The starting design is a helical minibinder modelled against a WhiB family transcriptional regulator from Streptomyces.

Target: MSTRGIGTDKTPDWRDQAVCRTRNPELWFPRGTTTDPDILQAEQAKATCRSCPVRMTCALWAIDQRIPDGIMGGLSPVQRTNIARRKKSERARELAVQAAWARDIRQPLVEAYLARTVQGDNGHVWWRLQKTSVVVAGRTLTPAQLAFEVGYGRPPEGHVKAICGQPHCSAPEHLADGQMRWDRDHMAAAA

Starting binder: MSEEERQKREFIEDFESLDDDDKEDLFYLAAVLYARGIISPPLTPEERAIFRAAIQNPDDPEVRDAFLRAVKARLEAELAAR

Predicted structure:
């Protein structure tokens, strides 16, 4: 029964592509969930999983197998248990996994934005602090960059500019990145 | 059918076919669809108010439902114009 590994099977195991295979596996298994070190460890494991090319495959496998511990597919055991209990179809599970990933990334940005802005007249939003940079999740962002990512769910491509006539406005819907301005100019030309 | 048109139809199908529990997850993904440019600016004043509320109060079920309905209506209108 010990012929494993001698065979000529060339079919790749998706696990061979997992980023965590080249790292200390203990980092994905915090001892608890409530202390600051445990929380930071889990966040670091999730951040590494975000670059993993097989993270959806890993997440769905861990949910299906009911794996009770560890950060897998960028999800905590609680997140996986909640998905397994509430979602039965493959599509519903895929959506829930994607939503959990999006929420984990977006929540710090949204909190930083709301804490630093105030609503103005005519749909404008103003930055309420004198300091015009913010550090979130190890990234330094301008008010426009933060507002753009909060509103559009992605980092901007090129410079972010207000298109509402108020250059310091931080209302997401009043902002456009370089790509959006390029698309507008080419769509207008086609019309 | 373009990839953009496919994404619009997929959202509508998900909204119509998923139960209320699944629609919470769809809400978080709909914000990503807006971010990908599936919904082209400029937004109407009513749409802007709904989308801003979704940023400010994402855990309020009424806010989420209003957002989902607004996205669906916009996508249906854009598909009908083709």
């Amino acid at each position: 029964m010990s012929t494993r590994g001698i065979g000529t099977d060339k079919t790749p195991d998706w696990r061979d592509q997992a980023v965590c295979r080249t790292r200390n596996p203990e980092l994905w298994f915090p001892r608890g969930t409530t202390t600051d070190p445990d929380i930071l460890q889990a966040e670091q494991a999730k951040a590494t999983c975000r670059s993993c090319p097989v993270r959806m495959t890993c997440a769905l496998w861990a949910i299906d197998q009911r794996i009770p511990d560890g950060i897998m597919g960028g999800l905590s055991p609680v997140q996986r248990t909640n998905i397994a209990r509430r979602k039965k179809s493959e599509r519903a599970r895929e959506l829930a996994v994607q939503a959990a990933w999006a929420r984990d990334i977006r929540q710090p940005l949204v909190e930083a934005y709301l804490a630093r802005t105030v609503q103005g007249d005519n749909g404008h939003v103003w930055w309420r602090l004198q300091k015009t940079s913010v550090v979130v999740a190890g990234r330094t962002l301008t008010p426009a960059q933060l507002a753009f990512e909060v509103g559009y769910g992605r980092p901007p491509e090129g410079h972010v500019k207000a298109i509402c006539g108020q250059p310091h406005c931080s209302a997401p819907e009043h902002l456009a990145d370089g790509q959006m301005r390029w698309d507008r100019d080419h769509m207008a030309a086609a019309a | 059918m373009s990839e953009e048109e496919r994404q619009k139809r997929e959202f509508i199908e998900d909204f119509e076919s998923l139960d209320d529990d699944d629609k919470e997850d769809l809400f978080y993904l709909a914000a990503v669809l807006y971010a990908r440019g599936i919904i082209s600016p400029p937004l109407t004043p009513e749409e802007r108010a709904i989308f801003r509320a979704a940023i400010q109060n994402p855990d309020d079920p009424e806010v989420r439902d209003a957002f989902l309905r607004a996205v669906k209506a916009r996508l249906e209108a854009e598909l009908a114009a083709r």

Binder helix 2 lies along the target's Leu95, Ala99 and Arg103. The binder's Glu10 and Asp14 form salt bridges with the target's Arg91, and its Asp22 and Asp25 with Lys87, while helix 3 reaches the target's Gln119 and Glu173. All structures and outcomes here are computed, not measured, with each effect drawn from comparing predicted interfaces.

The first step combines P41A and R52L. Binder Pro41 has no steady contact, while Arg52 hydrogen-bonds to the target's Gln119 and Gly123 backbone and pairs with Glu173. The model expects binding to fall and cannot place the variant reliably. Leucine cannot make those polar bonds, and losing proline may loosen the loop. The starting design remains the baseline.

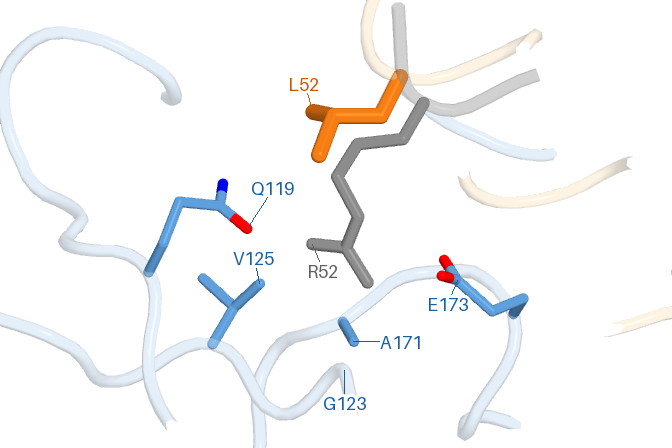
R52L laid onto the earlier pose near target Gln119, Gly123 and Glu173, with the old side chain gray, the new one orange and target residues blue. Dashes in these pictures mark polar contacts in a single prediction; the text counts only contacts that most of the models share.

Next, R52Y replaces the same arginine, and Y28W replaces a tyrosine resting on the target's Ala99 and Arg103. With these, the binder is predicted to grip better, and both enter the baseline. Trp28 extends to the target's Arg106, and Tyr52 lies against Pro172. Broad rings plausibly suit arginine stems and proline, and Arg52's polar bonds appear dispensable.

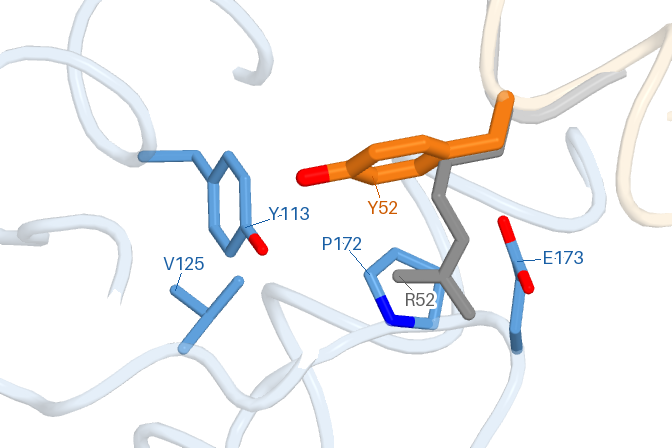
R52Y near target Pro172 and Glu173, with the old binder laid onto the new pose.

A31Y enlarges an alanine touching the target's Arg106, and V71I alters a helix 4 residue with no steady contact. The pair is a predicted improvement and is kept. Tyr31 retains Arg106, reaches Gly153 and hydrogen-bonds to the Val150 backbone, while Ile71 stays off the interface. The pose shifts, bringing Trp28 against the target's Gln107. Tyrosine's reach is the likelier cause, though it is not isolated.

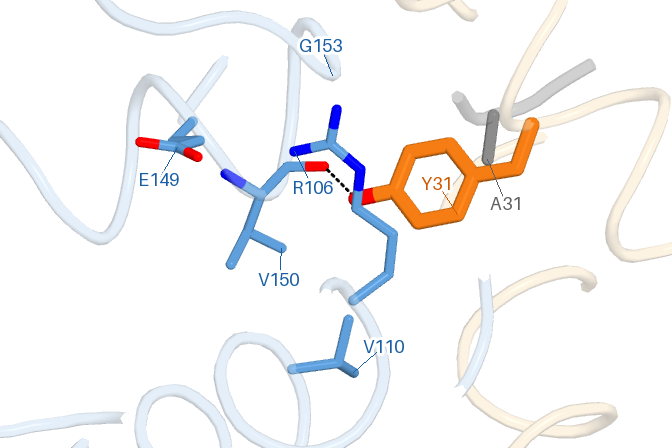
A31Y with target Arg106, Val150 and Gly153.

The next step pairs A35L, at an alanine against the target's Gly153, with F51W, at a position without steady contact. The model expects weaker binding, so the baseline stands. Both new side chains only graze the target's Val150 and Gly151. Glycine lets a helix approach closely, and added bulk may prevent that.

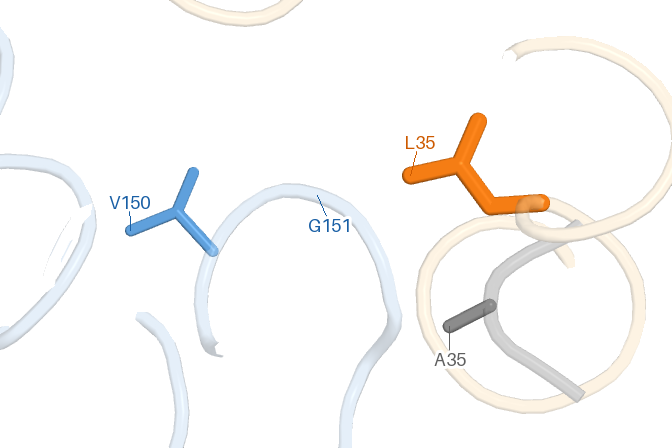
A35L near target Val150 and Gly151, with the old binder laid onto the new pose.

Y31L and Y34F replace the tyrosine bonded to the target's Val150 and another lying on Tyr152 and Gly153. This binder is predicted to grip worse and is set aside. Leu31 keeps only Arg106, and Phe34 just brushes Gly151. Both mutations remove a hydroxyl, which this stretch of exposed target backbone may favor.

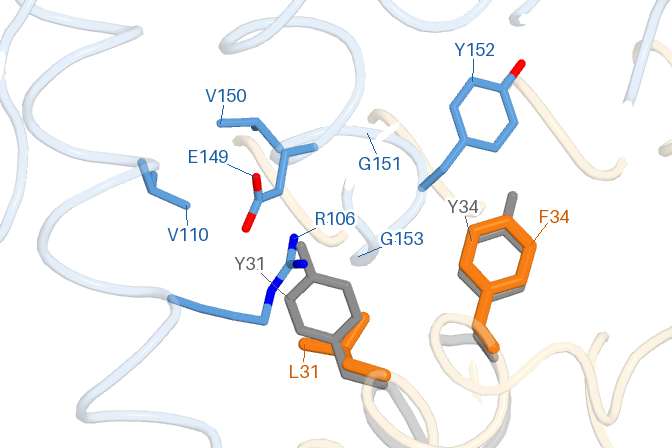
Y31L and Y34F with target Arg106 and Val150 through Gly153.

W28Q replaces the ring spanning the target's Ala99, Ala102, Arg103, Arg106 and Gln107, and R48K replaces an arginine touching Pro172 and paired with Glu173. The result is a predicted setback, and neither is kept. Gln28 hydrogen-bonds to Arg106 but covers less of the helix, Lys48 moves to Tyr152, and Tyr31 loses its backbone bond. The new polar contact seems not to repay these losses.

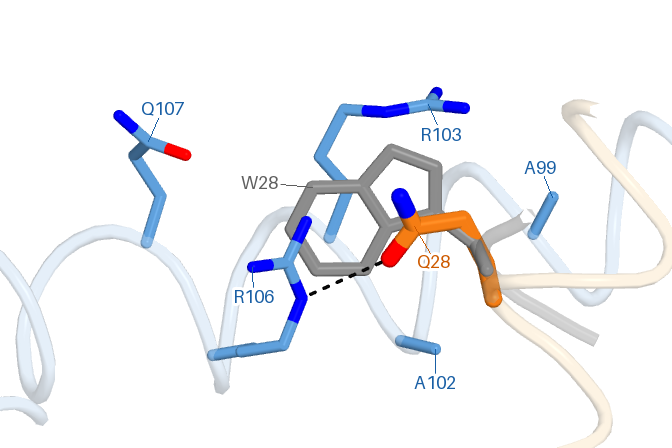
W28Q with target Ala99, Ala102, Arg103, Arg106 and Gln107.

D14W and D22N remove acids paired with the target's Arg91 and Lys87, respectively. The model expects binding to drop, leaving the baseline unchanged. Trp14 lies against Arg91 and Leu95, and Asn22 still hydrogen-bonds to Lys87. Both salt bridges are gone, however, suggesting that this basic patch prefers opposite charge.

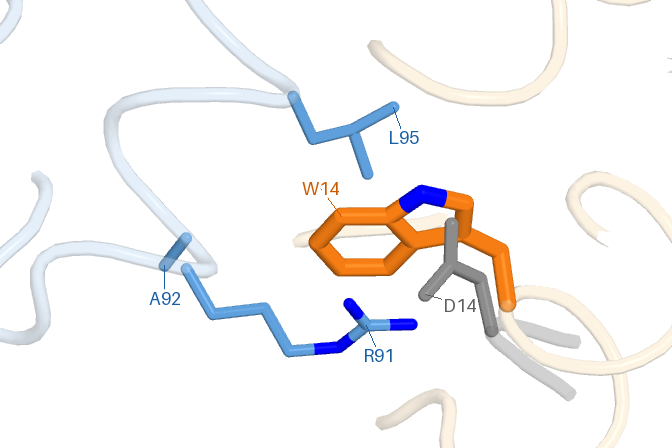
D14W with target Arg91, Ala92 and Leu95.

E24R reverses a charge at the fringe of the target's Arg86, and V32Y enlarges a valine on Ala102. The predicted grip is worse, and both are dropped. Arg24 finds no steady partner, Tyr32 reaches nothing beyond Ala102, and binder Asp25 leaves Leu95. Charge repulsion or crowding could be responsible.

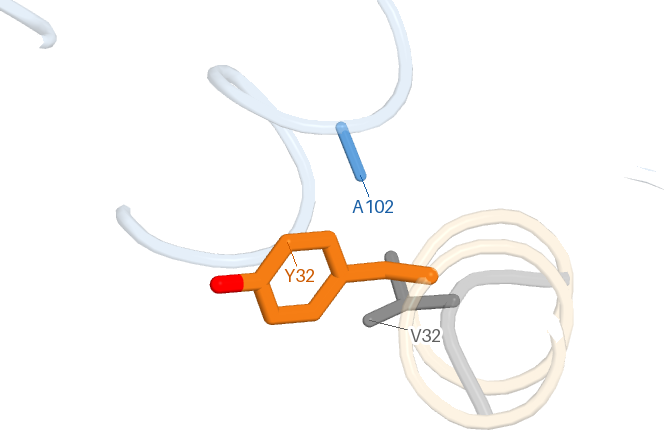
V32Y with target Ala102.

P42E and Q56F alter residues that only skim the target's Tyr152 and Leu114, respectively. The predicted result is a wash, so the baseline stays. Glu42 has no steady contact, while Phe56 settles against Tyr113 and Leu114. The contacts do not explain why this added hydrophobic surface brings no net gain.

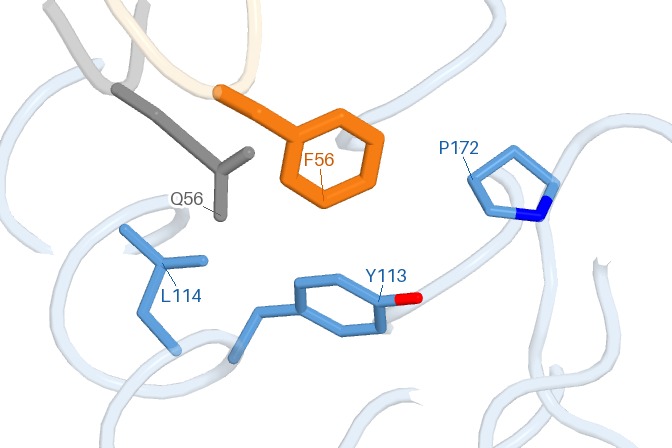
Q56F near target Tyr113 and Leu114, with the old binder laid onto the new pose.

D25R replaces an aspartate that pairs with the target's Lys87 and lies over Leu95, Ala96 and Ala99, while L26F enlarges a leucine on Leu95. The model expects binding to fall sharply and finds no dependable placement, so neither is retained. Arginine would bring positive charge beside Lys87, and phenylalanine may not fit against the helix.

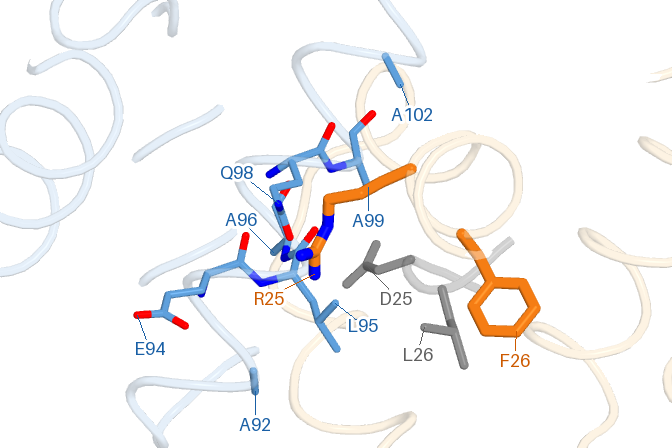
D25R and L26F laid onto the earlier pose near target Leu95, Ala96 and Ala99.

The following step puts L26F, beside the target's Leu95, together with A35M, at the alanine on Gly153. This binder is predicted to grip far worse and is discarded. Its placement is again uncertain. Phe26 is common to both large losses and is therefore suspect, but methionine may also crowd Gly153.

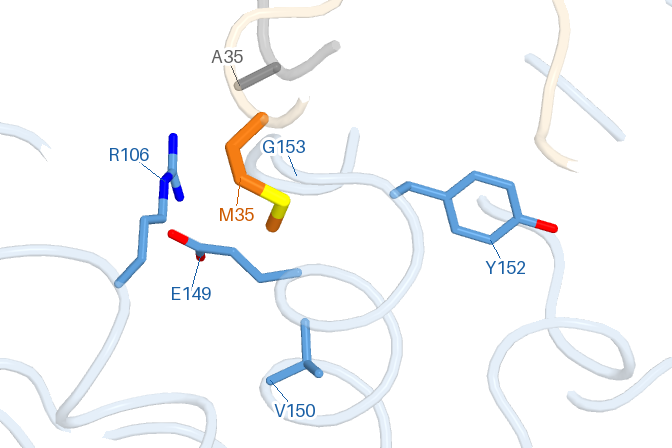
A35M laid onto the earlier pose near target Arg106, Val150 and Gly153.

E10Q neutralizes a glutamate paired with the target's Arg91, and V32S shrinks the valine on Ala102. This is a predicted improvement and becomes the baseline. Gln10 rests on Arg91 without a salt bridge, and Ser32 has only slight contact with Ala102. The contacts offer no clear explanation, though a preference for a small residue at 32 would also fit the tyrosine result.

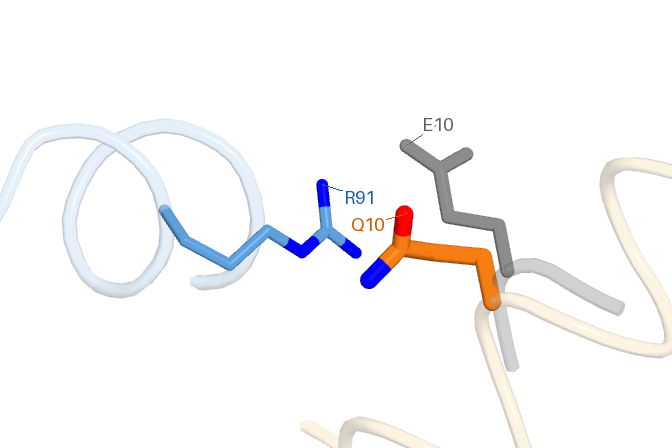
E10Q with target Arg91.

D14L removes the remaining salt bridge to the target's Arg91, and I55L reshapes a residue on Val110 and Leu114. The model expects binding to weaken, and neither carries forward. Leu14 still touches Arg91, which binder Glu13 now pairs with, but Leu55 loses Leu114 and Tyr34 loses a bond to the Gly151 backbone. Either the missing acid or the altered branching could matter.

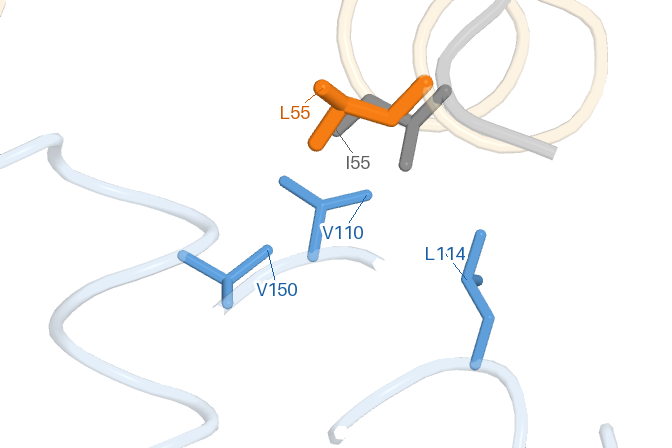
I55L with target Val110, Leu114 and Val150.

Y31I replaces the tyrosine that touches the target's Arg106 and Val110 and bonds to Val150, alongside I55L at Val110 and Leu114. The predicted grip is worse, so the baseline holds. Ile31 keeps only Arg106, Leu55 keeps only Val110, and Tyr34 again loses its backbone bond. As with leucine, an aliphatic residue at 31 seems unable to match tyrosine's reach and hydroxyl.

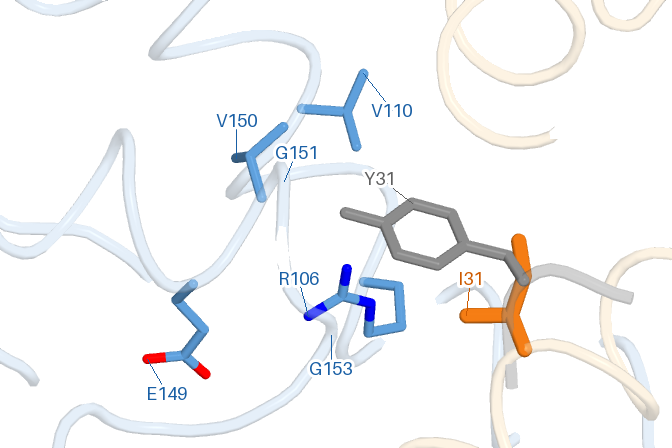
Y31I with target Arg106, Val110 and Val150.

R48M replaces an arginine that now bonds to the target's Gly151 backbone and touches Glu173, and L75F alters a helix 4 residue without steady contact. The pair is a predicted improvement, and both are kept. Met48 stays against Glu173, while Phe75 remains off the interface. The contacts do not account for the gain, but position 48 appears not to need a positive charge.

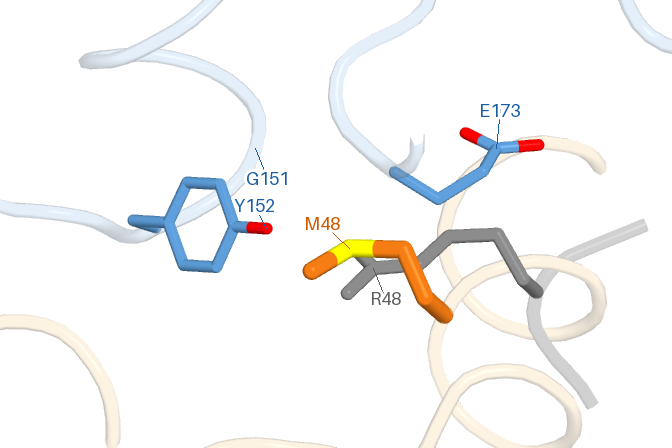
R48M with target Gly151, Tyr152 and Glu173.

D14S shortens the acid paired with the target's Arg91, and A35I adds branching against Gly153. The model expects binding to fall steeply, and the baseline is retained. Ser14 hydrogen-bonds to Arg91, and Ile35 scarcely meets Gly153. Despite new contacts elsewhere, Trp28 loses Gln107 and Tyr31 loses its Val150 bond. Lost charge and crowding both fit the earlier results at these positions.

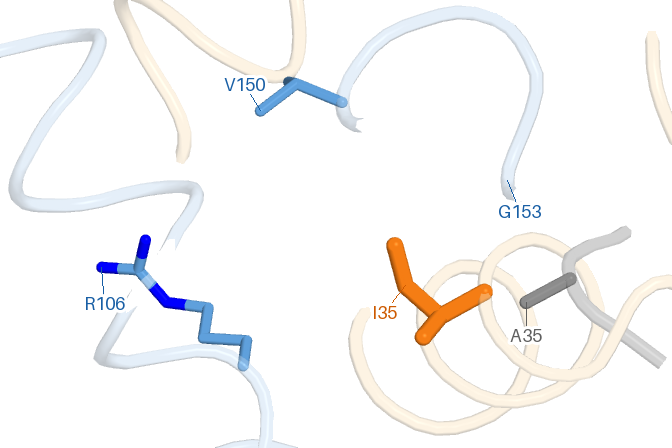
A35I with target Arg106, Val150 and Gly153.

The best design carries E10Q, Y28W, A31Y, V32S, R48M, R52Y, V71I and L75F. It is predicted to bind far better than the start, with a confidently modelled interface.

Final binder: MSEEERQKRQFIEDFESLDDDDKEDLFWLAYSLYARGIISPPLTPEEMAIFYAAIQNPDDPEVRDAFLRAIKARFEAELAAR

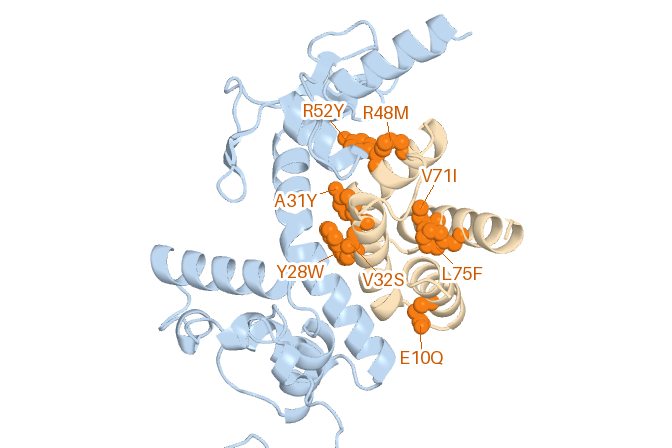
The final complex, with the target pale blue, the binder pale orange and side chains that differ from the start as orange spheres.

The predictions favor an interface carried by binder helix 2, with acids at one end and aromatics toward the other. Asp14 meets the target's Arg91, Asp22 meets Lys87, and Asp25 meets both Lys87 and Arg103, while Leu26 and Leu29 cover Leu95. A broad ring such as Trp28 suits the surface from Ala99 to Gln107, and Tyr31 and Tyr34 supply hydrogen bonds to the Val150 and Gly151 backbone. Small residues are favored at 32 and 35. On helix 3, the predictions favor Ile55 against the target's Val110 and accept uncharged Met48 and Tyr52.

They disfavor bulk at 35, phenylalanine at 26, positive charge at 25, loss of the acid at 14, aliphatic replacements for Tyr31 and leucine at 55. Since every mutation is tested with a partner, the firmest of these inferences are those that recur with different partners, especially at 14, 31 and 35.